# Antibody Fv variants against an Algiphilus thioesterase family protein

The starting design is an antibody Fv that sits with loops from both chains against a thioesterase family protein from Algiphilus, covering several strands and the loops beside them. All structures and changes in binding described here are computed predictions, not measurements.

Target sequence: MTTSSAATRERPPLTRTERPMVEPAHAPHRVSIAVRWGDMDALGHVNNARFFTYDEDVRLGFFNQLMAKDGRFWKDYGLILAHIGCDFVAQVRAPSTLEVCYGIARIGSKSFETRAFMYDQGALAARTKAVVVWYDYVAQATLAIPDEVRQRLQRYLLPDQGEAG

Starting design: VH: EVQLVQSGAEVKKPGSSVKVSCKASGYTLSSYALSWVRQAPGQGLEWMGVINLVFGEINYAQKFQGRVTITADESTSTAYMELSSLRSEDTAVYYCARRKTRSEDALGYWGQGTLVTVSS VL: NFMLTQPHSVSESPGKTVTISCTRSSGSDFDYYIQWYQQRPGSAPTTVIYEDDKRPSGVPDRFSGSIDSSSNSASLTISGLKTEDEADYYCQSYDSITDRLVFGGGTKLTVL

In silico complex, binder last:
Amino acid sequence: MTTSSAATRERPPLTRTERPMVEPAHAPHRVSIAVRWGDMDALGHVNNARFFTYDEDVRLGFFNQLMAKDGRFWKDYGLILAHIGCDFVAQVRAPSTLEVCYGIARIGSKSFETRAFMYDQGALAARTKAVVVWYDYVAQATLAIPDEVRQRLQRYLLPDQGEAG
Amino acid sequence: EVQLVQSGAEVKKPGSSVKVSCKASGYTLSSYALSWVRQAPGQGLEWMGVINLVFGEINYAQKFQGRVTITADESTSTAYMELSSLRSEDTAVYYCARRKTRSEDALGYWGQGTLVTVSS
Amino acid sequence: NFMLTQPHSVSESPGKTVTISCTRSSGSDFDYYIQWYQQRPGSAPTTVIYEDDKRPSGVPDRFSGSIDSSSNSASLTISGLKTEDEADYYCQSYDSITDRLVFGGGTKLTVL
């Protein structure tokens, strides 16, 4: 049974899912993250707060690759995080490697939603939802997502279901 | 072609419950979030909630929290909305609806609507 | 969370232009796309504008949408009004943080 944690602002009880719909083989973006001994708390498993750090690492790596040809990205404009939530499904112990499946769930005018699914040895350990905003660092204001960036994000929509034919 | 076909009209007494079905065809039910929207006679559109089977997420409008339950059965490609403790003001046409594509916000496919009449 | 406010009704003569407003009750500017739906009696709503200013295939180009971020409002403009345009019109937005759809109260358009 998966229950929304207190870290989630508004959560009605969620029905536990036995399997996420996004499998590692079908994820639009995948990355491995090493779980180190220092990530564990005194209770002998990864501190729940660390999963937000794993999510951030994946997000930054993803956008570094997505925007690699844009020298102004992270300097003049970039991203800010407006919201993040995490379902803690199973405990993780070090040493381990998390397989993280990542992608875009929704694209709005100035913001988009991401999801990460973090697997420990094939079993879902955590999943996140983030709301990310396109931002002008110089003006300190939100911006509409440029059409070119929107097109790049669309290639990573979760799941890539297209129109039913 | 994408189609959302809803169950037929119902007449209910105050205090009872109603469960409206929405059978999806032309796509895999779990591929898109499905919203429920109602409209009382002479009134505007009112969003009730949404189910997203991809992520196992359900969100309800605050007004209906505690009275509405949205579920889905992937094996029959059918979603359900159940509203309990019915009152006369719950008399409305109930719609299921989904976005046309995952990249658009607009609800592009709507069911035909199900009239629920709550009469004393 | 926020509300979308529309006038209750507007009326105009055939051949003229009408503008229906949609104002967000809170926030700085529109963070999210605005959709516009047309609904005739007895029918489900249909989309006439999506993503602020785009028209679905089959919607006449006399329907247009716009955003005024300074007033936190959106507008649906219908030029060359026809009697067939008489309907209820709803604006709609989406709050990504709460995963909630928000509809305006609706505007009844009467074509005199």
């Amino acid at each position: 049974m998966t229950t929304s944690s207190a870290a989630t602002r508004e959560r009605p009880p969620l029905t536990r899912t036995e399997r996420p719909m996004v499998e590692p083989a079908h994820a639009p973006h995948r990355v491995s993250i090493a779980v180190r001994w220092g990530d564990m708390d005194a209770l002998g498993h990864v501190n729940n707060a660390r999963f937000f750090t794993y999510d951030e690492d994946v997000r930054l790596g993803f956008f570094n690759q997505l925007m690699a040809k844009d020298g102004r990205f992270w300097k003049d404009y970039g991203l800010i995080l407006a919201h993040i939530g995490c379902d803690f499904v199973a405990q993780v112990r070090a040493p381990s490697t998390l397989e993280v499946c990542y992608g875009i769930a929704r694209i709005g005018s100035k913001s988009f939603e991401t999801r990460a699914f973090m697997y420990d040895q094939g079993a879902l350990a955590a999943r996140t939802k983030a709301v990310v905003v396109w931002y002008d660092y110089v003006a300190q204001a939100t911006l509409a997502i440029p059409d070119e960036v929107r097109q790049r994000l669309q290639r990573y929509l979760l799941p890539d279901q297209g129109e039913a034919g | 072609e994408v189609q959302l076909v809803q169950s037929g009209a119902e007449v209910k007494k105050p205090g009872s419950s109603v469960k409206v079905s929405c059978k999806a065809s032309g796509y895999t039910l779990s591929s898109y979030a499905l919203s429920w929207v109602r409209q009382a006679p002479g009134q505007g559109l009112e969003w009730m909630g949404v189910i997203n089977l991809v992520f196992g997420e359900i969100n309800y409008a605050q007004k209906f929290q505690g009275r509405v339950t949205i579920t889905a059965d992937e094996s029959t490609s059918t979603a359900y909305m159940e509203l309990s403790s019915l009152r006369s003001e719950d008399t409305a046409v109930y719609y299921c609806a989904r976005r046309k594509t995952r990249s658009e916000d607009a609800l592009g496919y709507w069911g035909q609507g199900t009239l629920v009449t709550v009469s004393s | 969370n926020f509300m979308l406010t529309q006038p209750h009704s507007v009326s105009e003569s055939p051949g003229k232009t009408v503008t229906i407003s949609c104002t967000r009750s809170s926030g700085s500017d529109f963070d999210y796309y605005i959709q516009w739906y047309q609904q005739r009696p007895g029918s489900a709503p249909t989309t006439v504008i999506y993503e602020d200013d785009k028209r679905p295939s089959g919607v006449p180009d006399r329907f247009s949408g716009s955003i005024d971020s300074s007033s936190n409002s959106a507008s649906l403009t219908i030029s060359g009004l026809k009697t067939e345009d008489e309907a209820d019109y709803y604006c709609q937005s989406y709050d990504s943080i709460t995963d909630r759809l928000v509809f305006g109260g609706g505007t009844k358009l009467t074509v005199l």

Numbering runs sequentially along each chain. Binder residues are marked heavy or light, and all others belong to the target.

Heavy Phe55 rests against target Ala105, Arg115 and Leu158, while light Tyr33 covers the loop at Gly108 and Ser109. Acidic side chains meet the target's basic ones: heavy Glu57 pairs with Arg115, heavy Asp105 with Arg106, light Asp29 with Lys110 and light Asp99 with Lys129. This design is the first running best.

## 1. Heavy Tyr27→Ile + heavy Thr101→Lys

Predicted affinity holds steady with heavy Tyr27→Ile + heavy Thr101→Lys, and the start remains the running best. The tyrosine only grazes Ala164, whereas the isoleucine lies against Glu163. The threonine's faint contact with Glu163 disappears, and the lysine finds no lasting partner. These small exchanges at the target's tail appear to matter little.

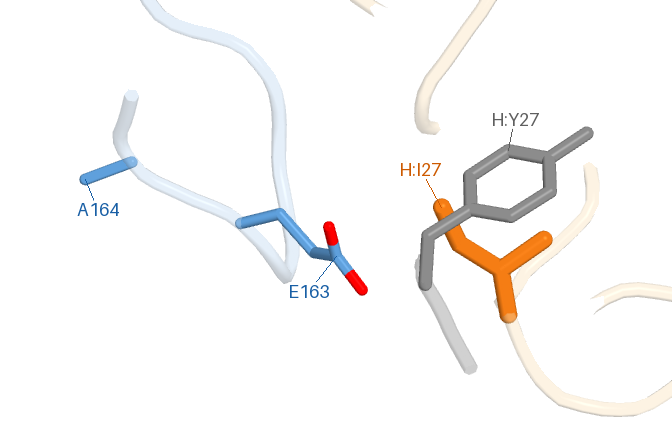
Heavy Tyr27→Ile is shown with the old side chain in gray, the new one in orange, and target Glu163 and Ala164 in blue. Here and below, any dashes link polar atoms that lie close in one sampled model; some don't hold up in repeat predictions, and the text doesn't count them.

## 2. Heavy Ile58→Ser + light Tyr94→Asp

The pair heavy Ile58→Ser + light Tyr94→Asp is predicted to be harmful and is dropped. Beforehand, the isoleucine brushes Pro12 and Leu14, and the tyrosine leans on Arg106. The candidate cannot be placed reliably on the target, so its contacts are unknown. Lost packing surface is a plausible cause, but neither replacement can be singled out.

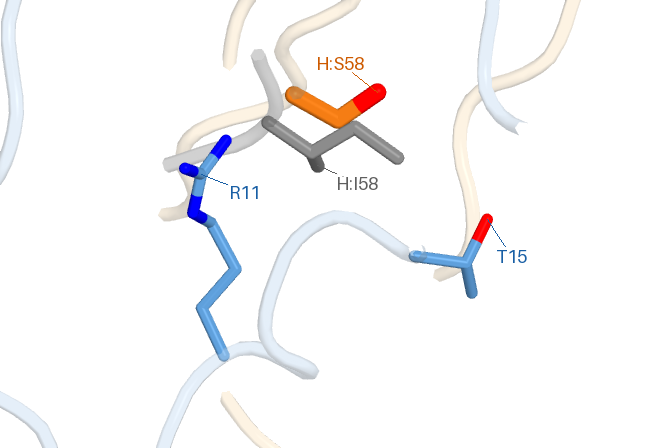
Heavy Ile58→Ser is shown with target Arg11 and Thr15.

## 3. Light Tyr33→Asn

With light Tyr33→Asn, predicted affinity rises, and the candidate becomes the running best. The tyrosine covers Gly108 and Ser109 and hydrogen-bonds to Arg150, whereas the asparagine bonds to Ser109 through its own backbone.

The Fv shifts, bringing light Phe30 and light Asp31 to Ser111 and heavy Ile58 to Thr15, and separating heavy Arg99 from the similarly charged Arg106. A compact amide may let the binder settle around this target loop better than a ring does.

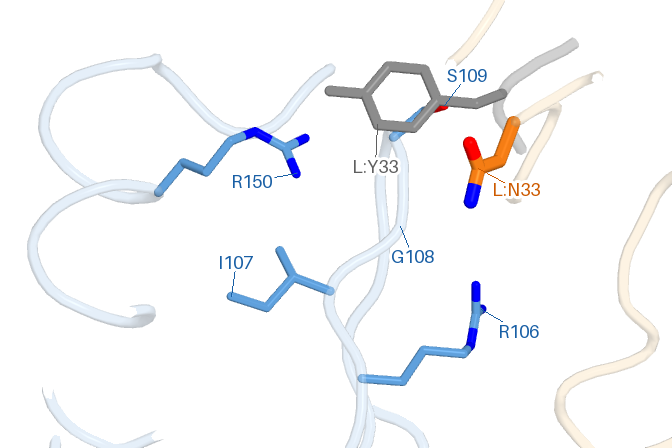
Light Tyr33→Asn is shown with target Arg106, Gly108, Ser109 and Arg150.

## 4. Heavy Asp105→Ser

Heavy Asp105→Ser is predicted to be harmless but brings no gain, so the aspartate stays. Its packing and salt bridge with Arg106 give way to a marginal serine contact with Ile107. As the binder moves, light Asp29 gains a hydrogen bond to Thr142. Either the bridge contributes little or the new contacts offset its loss.

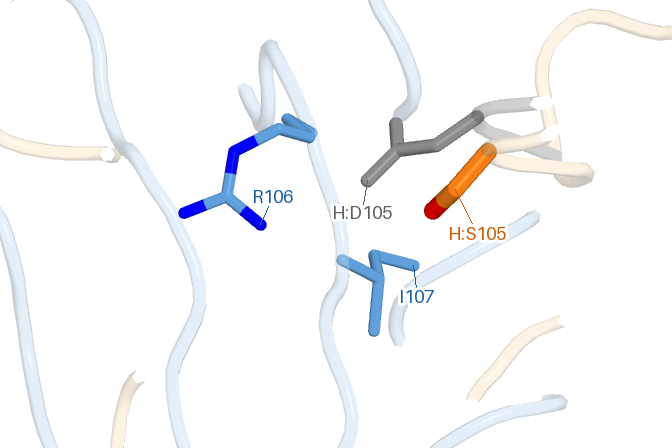
Heavy Asp105→Ser appears beside target Arg106 and Ile107.

## 5. Light Tyr32→Asn + light Asp99→Trp

Predicted affinity falls with light Tyr32→Asn + light Asp99→Trp, and neither is kept. The tyrosine's packing against Lys110 is exchanged for a glancing asparagine contact with Ser109. The tryptophan lies against His83 and Lys129 and hydrogen-bonds to Glu113, removing a close approach of negative charges but also the aspartate's salt bridge to Lys129. The gains apparently fail to cover the losses, though either replacement could be responsible.

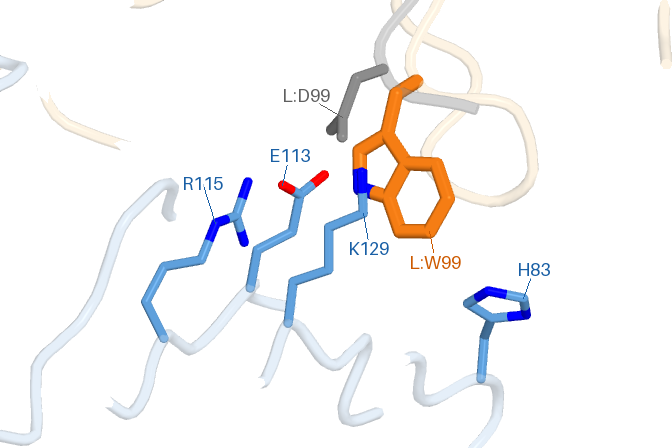
Light Asp99→Trp is shown among target His83, Glu113, Arg115 and Lys129.

## 6. Light Ile97→Gln

Light Ile97→Gln makes predicted affinity fall sharply and is discarded. The isoleucine sits against His83, with its backbone hydrogen-bonded to Lys129. Glutamine only skims these residues and Ala82. A branched, nonpolar side chain probably seats this binder loop better than a flexible, polar one.

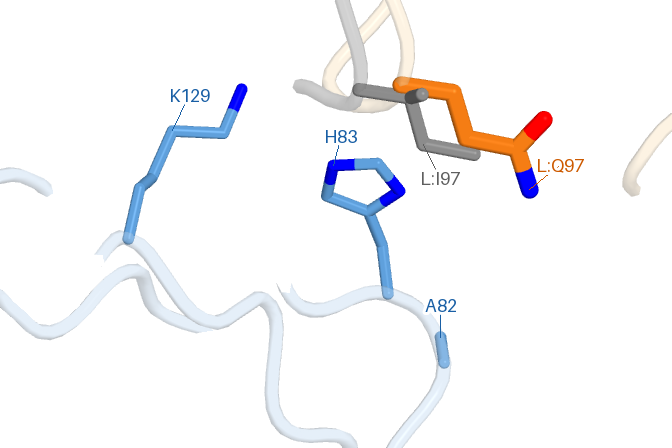
Light Ile97→Gln is shown with target Ala82, His83 and Lys129.

## 7. Light Asp99→Ser

Light Asp99→Ser leaves predicted affinity about level, and the running best stands. Serine hydrogen-bonds to Lys129 in place of the salt bridge and puts no negative charge beside Glu113. The lost attraction and the relieved repulsion may roughly cancel.

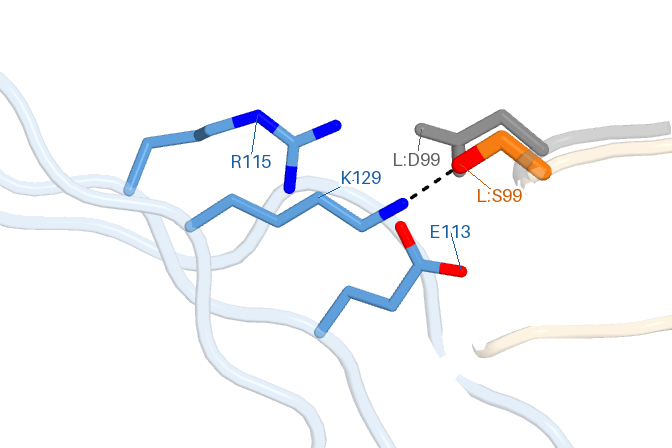
Light Asp99→Ser appears with target Glu113, Arg115 and Lys129.

## 8. Light Asn33→Phe

Light Asn33→Phe is predicted to be very harmful, so the asparagine is retained. The ring presses against Gly108, Ser109 and Arg150, but the backbone bond to Ser109 goes. Light Asp31 also loses its bond to Ser111, and heavy Arg99 returns to the vicinity of Arg106. Phenylalanine seems to restore the drawbacks of tyrosine's bulk without a hydroxyl to offer Arg150.

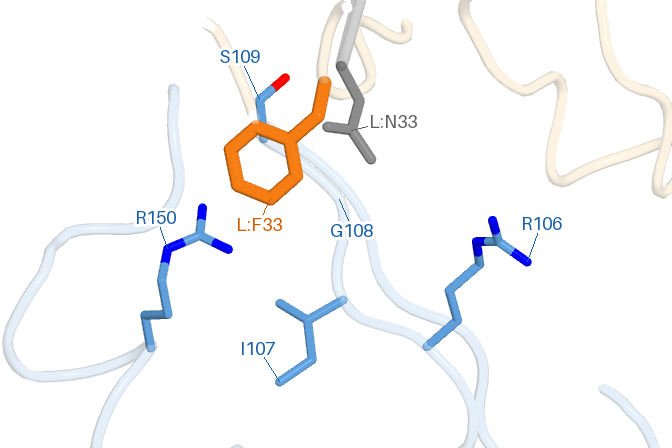
Light Asn33→Phe is shown with target Arg106, Gly108, Ser109 and Arg150.

## 9. Heavy Arg99→Glu

Predicted affinity falls with heavy Arg99→Glu, which is not carried forward. The arginine makes only slight contact with Ala105 and Arg106. Although a negative charge might be expected to attract Arg106, the glutamate forms no stable target contact, and heavy Ile58 leaves Thr15. The local contacts do not explain the loss.

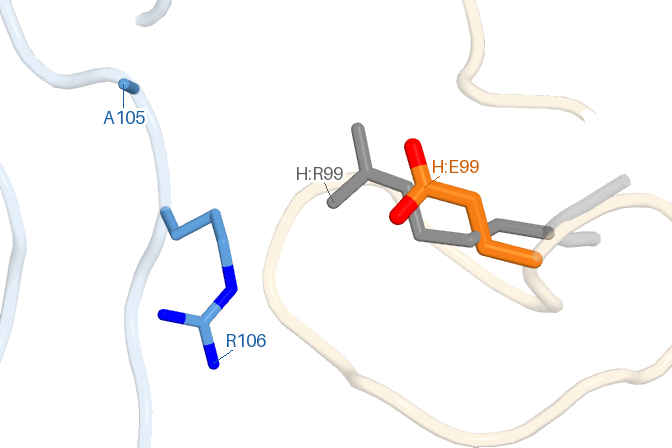
Heavy Arg99→Glu appears near target Ala105 and Arg106.

## 10. Light Asp31→Leu + light Tyr94→Arg

Together, light Asp31→Leu + light Tyr94→Arg are predicted to be harmless, leaving the running best as it is. Leucine gives up the aspartate's salt bridge to Arg106 and hydrogen bonds to Ser109 and Ser111, making only faint contacts. The arginine lies against Arg106 as the tyrosine does and adds a salt bridge to Glu113, but brings positive charge close to Arg106 and Lys129. The level result may conceal opposing effects.

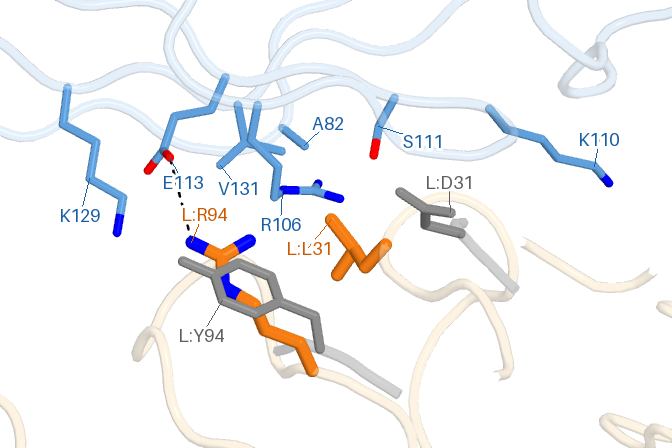
Light Tyr94→Arg + light Asp31→Leu are shown with target residues including Arg106, Ser111, Glu113 and Lys129.

## 11. Light Asn33→Thr

Light Asn33→Thr is predicted to be harmful and is set aside. Threonine touches Ser109 without the backbone hydrogen bond, light Phe30 and light Tyr32 lose their packing, and heavy Arg99 again approaches Arg106. Being small and polar is apparently not enough here, perhaps because threonine's branching alters how the loop sits.

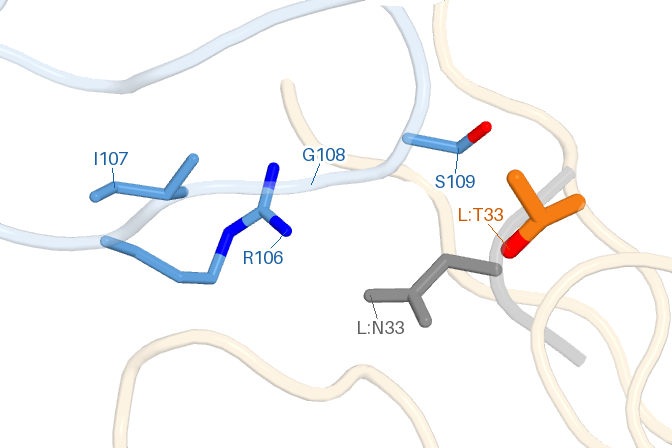
Light Asn33→Thr is shown beside target Arg106 through Ser109.

## 12. Heavy Val54→Phe

Predicted affinity rises with heavy Val54→Phe, giving a new running best. Valine scarcely reaches Met21, Val22 and Pro159, whereas phenylalanine settles against Val22, Leu158 and Pro159. The larger ring probably covers a hydrophobic patch that valine leaves open. The accompanying shift adds hydrogen bonds from heavy Arg102 to the Pro159 backbone and from heavy Ser103 to Gln154, although light Asn33 loses its backbone bond to Ser109.

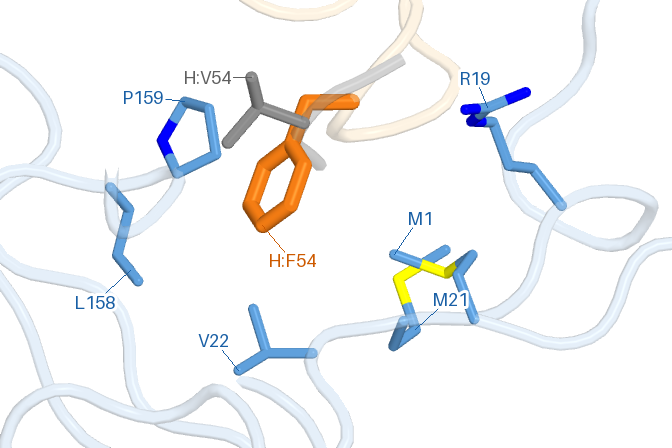
Heavy Val54→Phe is shown with target Met21, Val22, Leu158 and Pro159.

## 13. Light Tyr32→Asp + light Asp52→Gln

The combination light Tyr32→Asp + light Asp52→Gln is predicted to be helpful, and both enter the running best. By this stage the tyrosine has no consistent partner. The aspartate replacing it forms a salt bridge with Arg106, fits against Gly108 and hydrogen-bonds to the Ser109 backbone. Light Gln52 loses its predecessor's bond to Ser109, while light Asn33 gains one to the Ile107 backbone.

A short acidic side chain seems well matched to an arginine beside accessible backbone, but the two replacements are not tested separately.

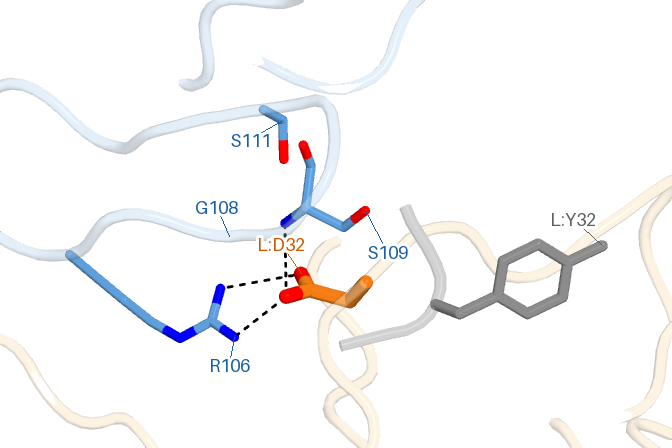
Light Tyr32→Asp is shown with target Arg106, Gly108, Ser109 and Ser111, with the old binder laid onto the new pose.

## 14. Light Tyr94→Gln

Predicted affinity is essentially unchanged by light Tyr94→Gln, so the tyrosine stays. Glutamine preserves the packing against Arg106 and adds a hydrogen bond to it, while light Asp32 slips off Gly108. Reaching Arg106 may matter more here than having an aromatic ring.

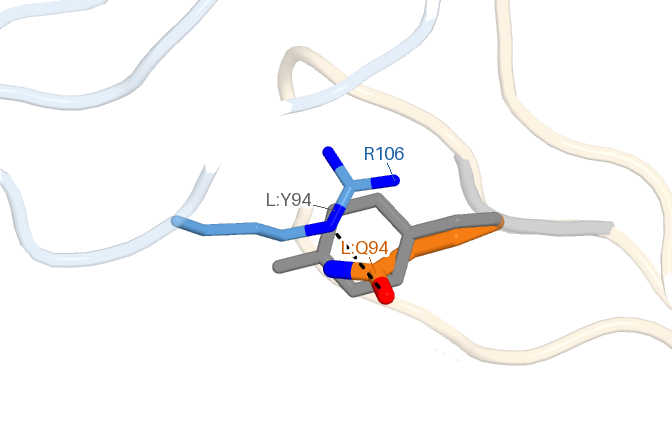
Light Tyr94→Gln appears beside target Arg106.

## 15. Light Asp29→Leu

With light Asp29→Leu, predicted affinity falls, and the candidate is dropped. Neither side chain holds a target contact in the current pose, yet light Asp32 loses its contacts with Gly108 and the Ser109 backbone. The effect is probably indirect, through the shape of the binder loop that carries both positions.

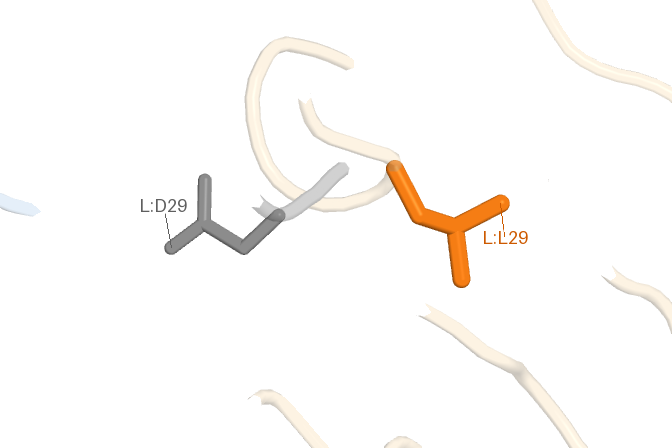
Light Asp29→Leu is shown with the old binder laid onto the new pose and no target residue close enough to draw.

## 16. Heavy Arg99→Tyr

Heavy Arg99→Tyr is predicted to be harmful, and the arginine remains. In the running best it again lies near Arg106, so tyrosine removes a possible repulsion, but the ring finds no partner on the target. Meanwhile heavy Glu57 leaves Leu14, and light Asp32 loses its hold on Gly108 and Ser109. Since glutamate also fares worse, the arginine may support the arrangement of the binder's loops.

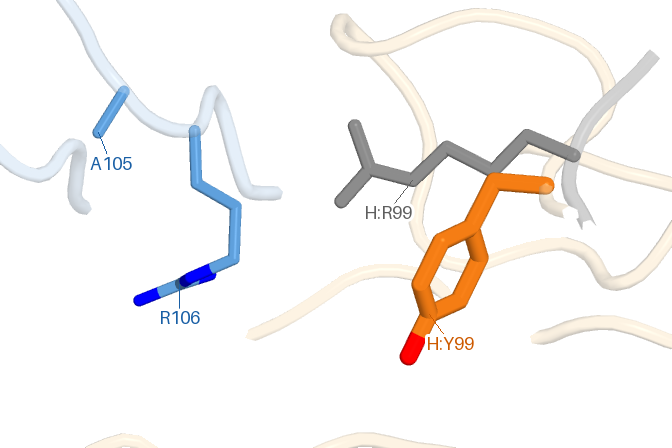
Heavy Arg99→Tyr is shown near target Ala105 and Arg106.

## The best design and what the target favors

The best design carries heavy Val54→Phe + light Tyr32→Asp + light Tyr33→Asn + light Asp52→Gln. Its predicted affinity is far above that of the start, and its interface is modelled with confidence.

Final design: VH: EVQLVQSGAEVKKPGSSVKVSCKASGYTLSSYALSWVRQAPGQGLEWMGVINLFFGEINYAQKFQGRVTITADESTSTAYMELSSLRSEDTAVYYCARRKTRSEDALGYWGQGTLVTVSS VL: NFMLTQPHSVSESPGKTVTISCTRSSGSDFDDNIQWYQQRPGSAPTTVIYEQDKRPSGVPDRFSGSIDSSSNSASLTISGLKTEDEADYYCQSYDSITDRLVFGGGTKLTVL

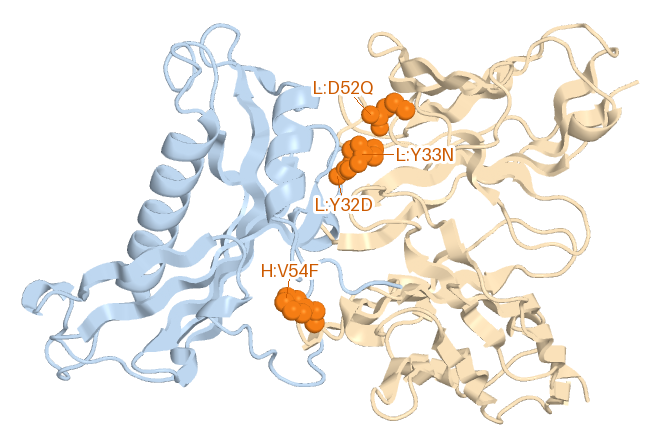
The whole final complex is shown with the target in pale blue, the binder in pale orange and the side chains that differ from the start as orange spheres.

On the heavy chain, the predictions favor large hydrophobic side chains at positions 54 and 55, where two phenylalanines cover target Val22, Ala105, Phe117, Leu158 and Pro159. Beside them, heavy Glu57 pairs with Arg16 and Arg115, and heavy Ile58 lies along Thr15 and Thr17.

On the light chain, they favor short polar residues facing Arg106 through Ser109. Asparagine is preferred at light 33, and aspartate at light 32 is favored in combination with light Gln52. Both light Asp32 and light Asn33 end up bonded to the target backbone. Nonpolar light Ile97 is strongly preferred to glutamine, although its partner changes from His83 to Arg9 in the final pose. There is more latitude at light 94, which accepts glutamine against Arg106, and at heavy 105 and light 99, where serine can stand in for a salt-bridging aspartate.

The predictions disfavor an aromatic ring or threonine at light 33, leucine at light 29, and glutamate or tyrosine at heavy 99. The last two positions suggest caution in replacing a residue merely because it lacks target contacts or sits near a like charge.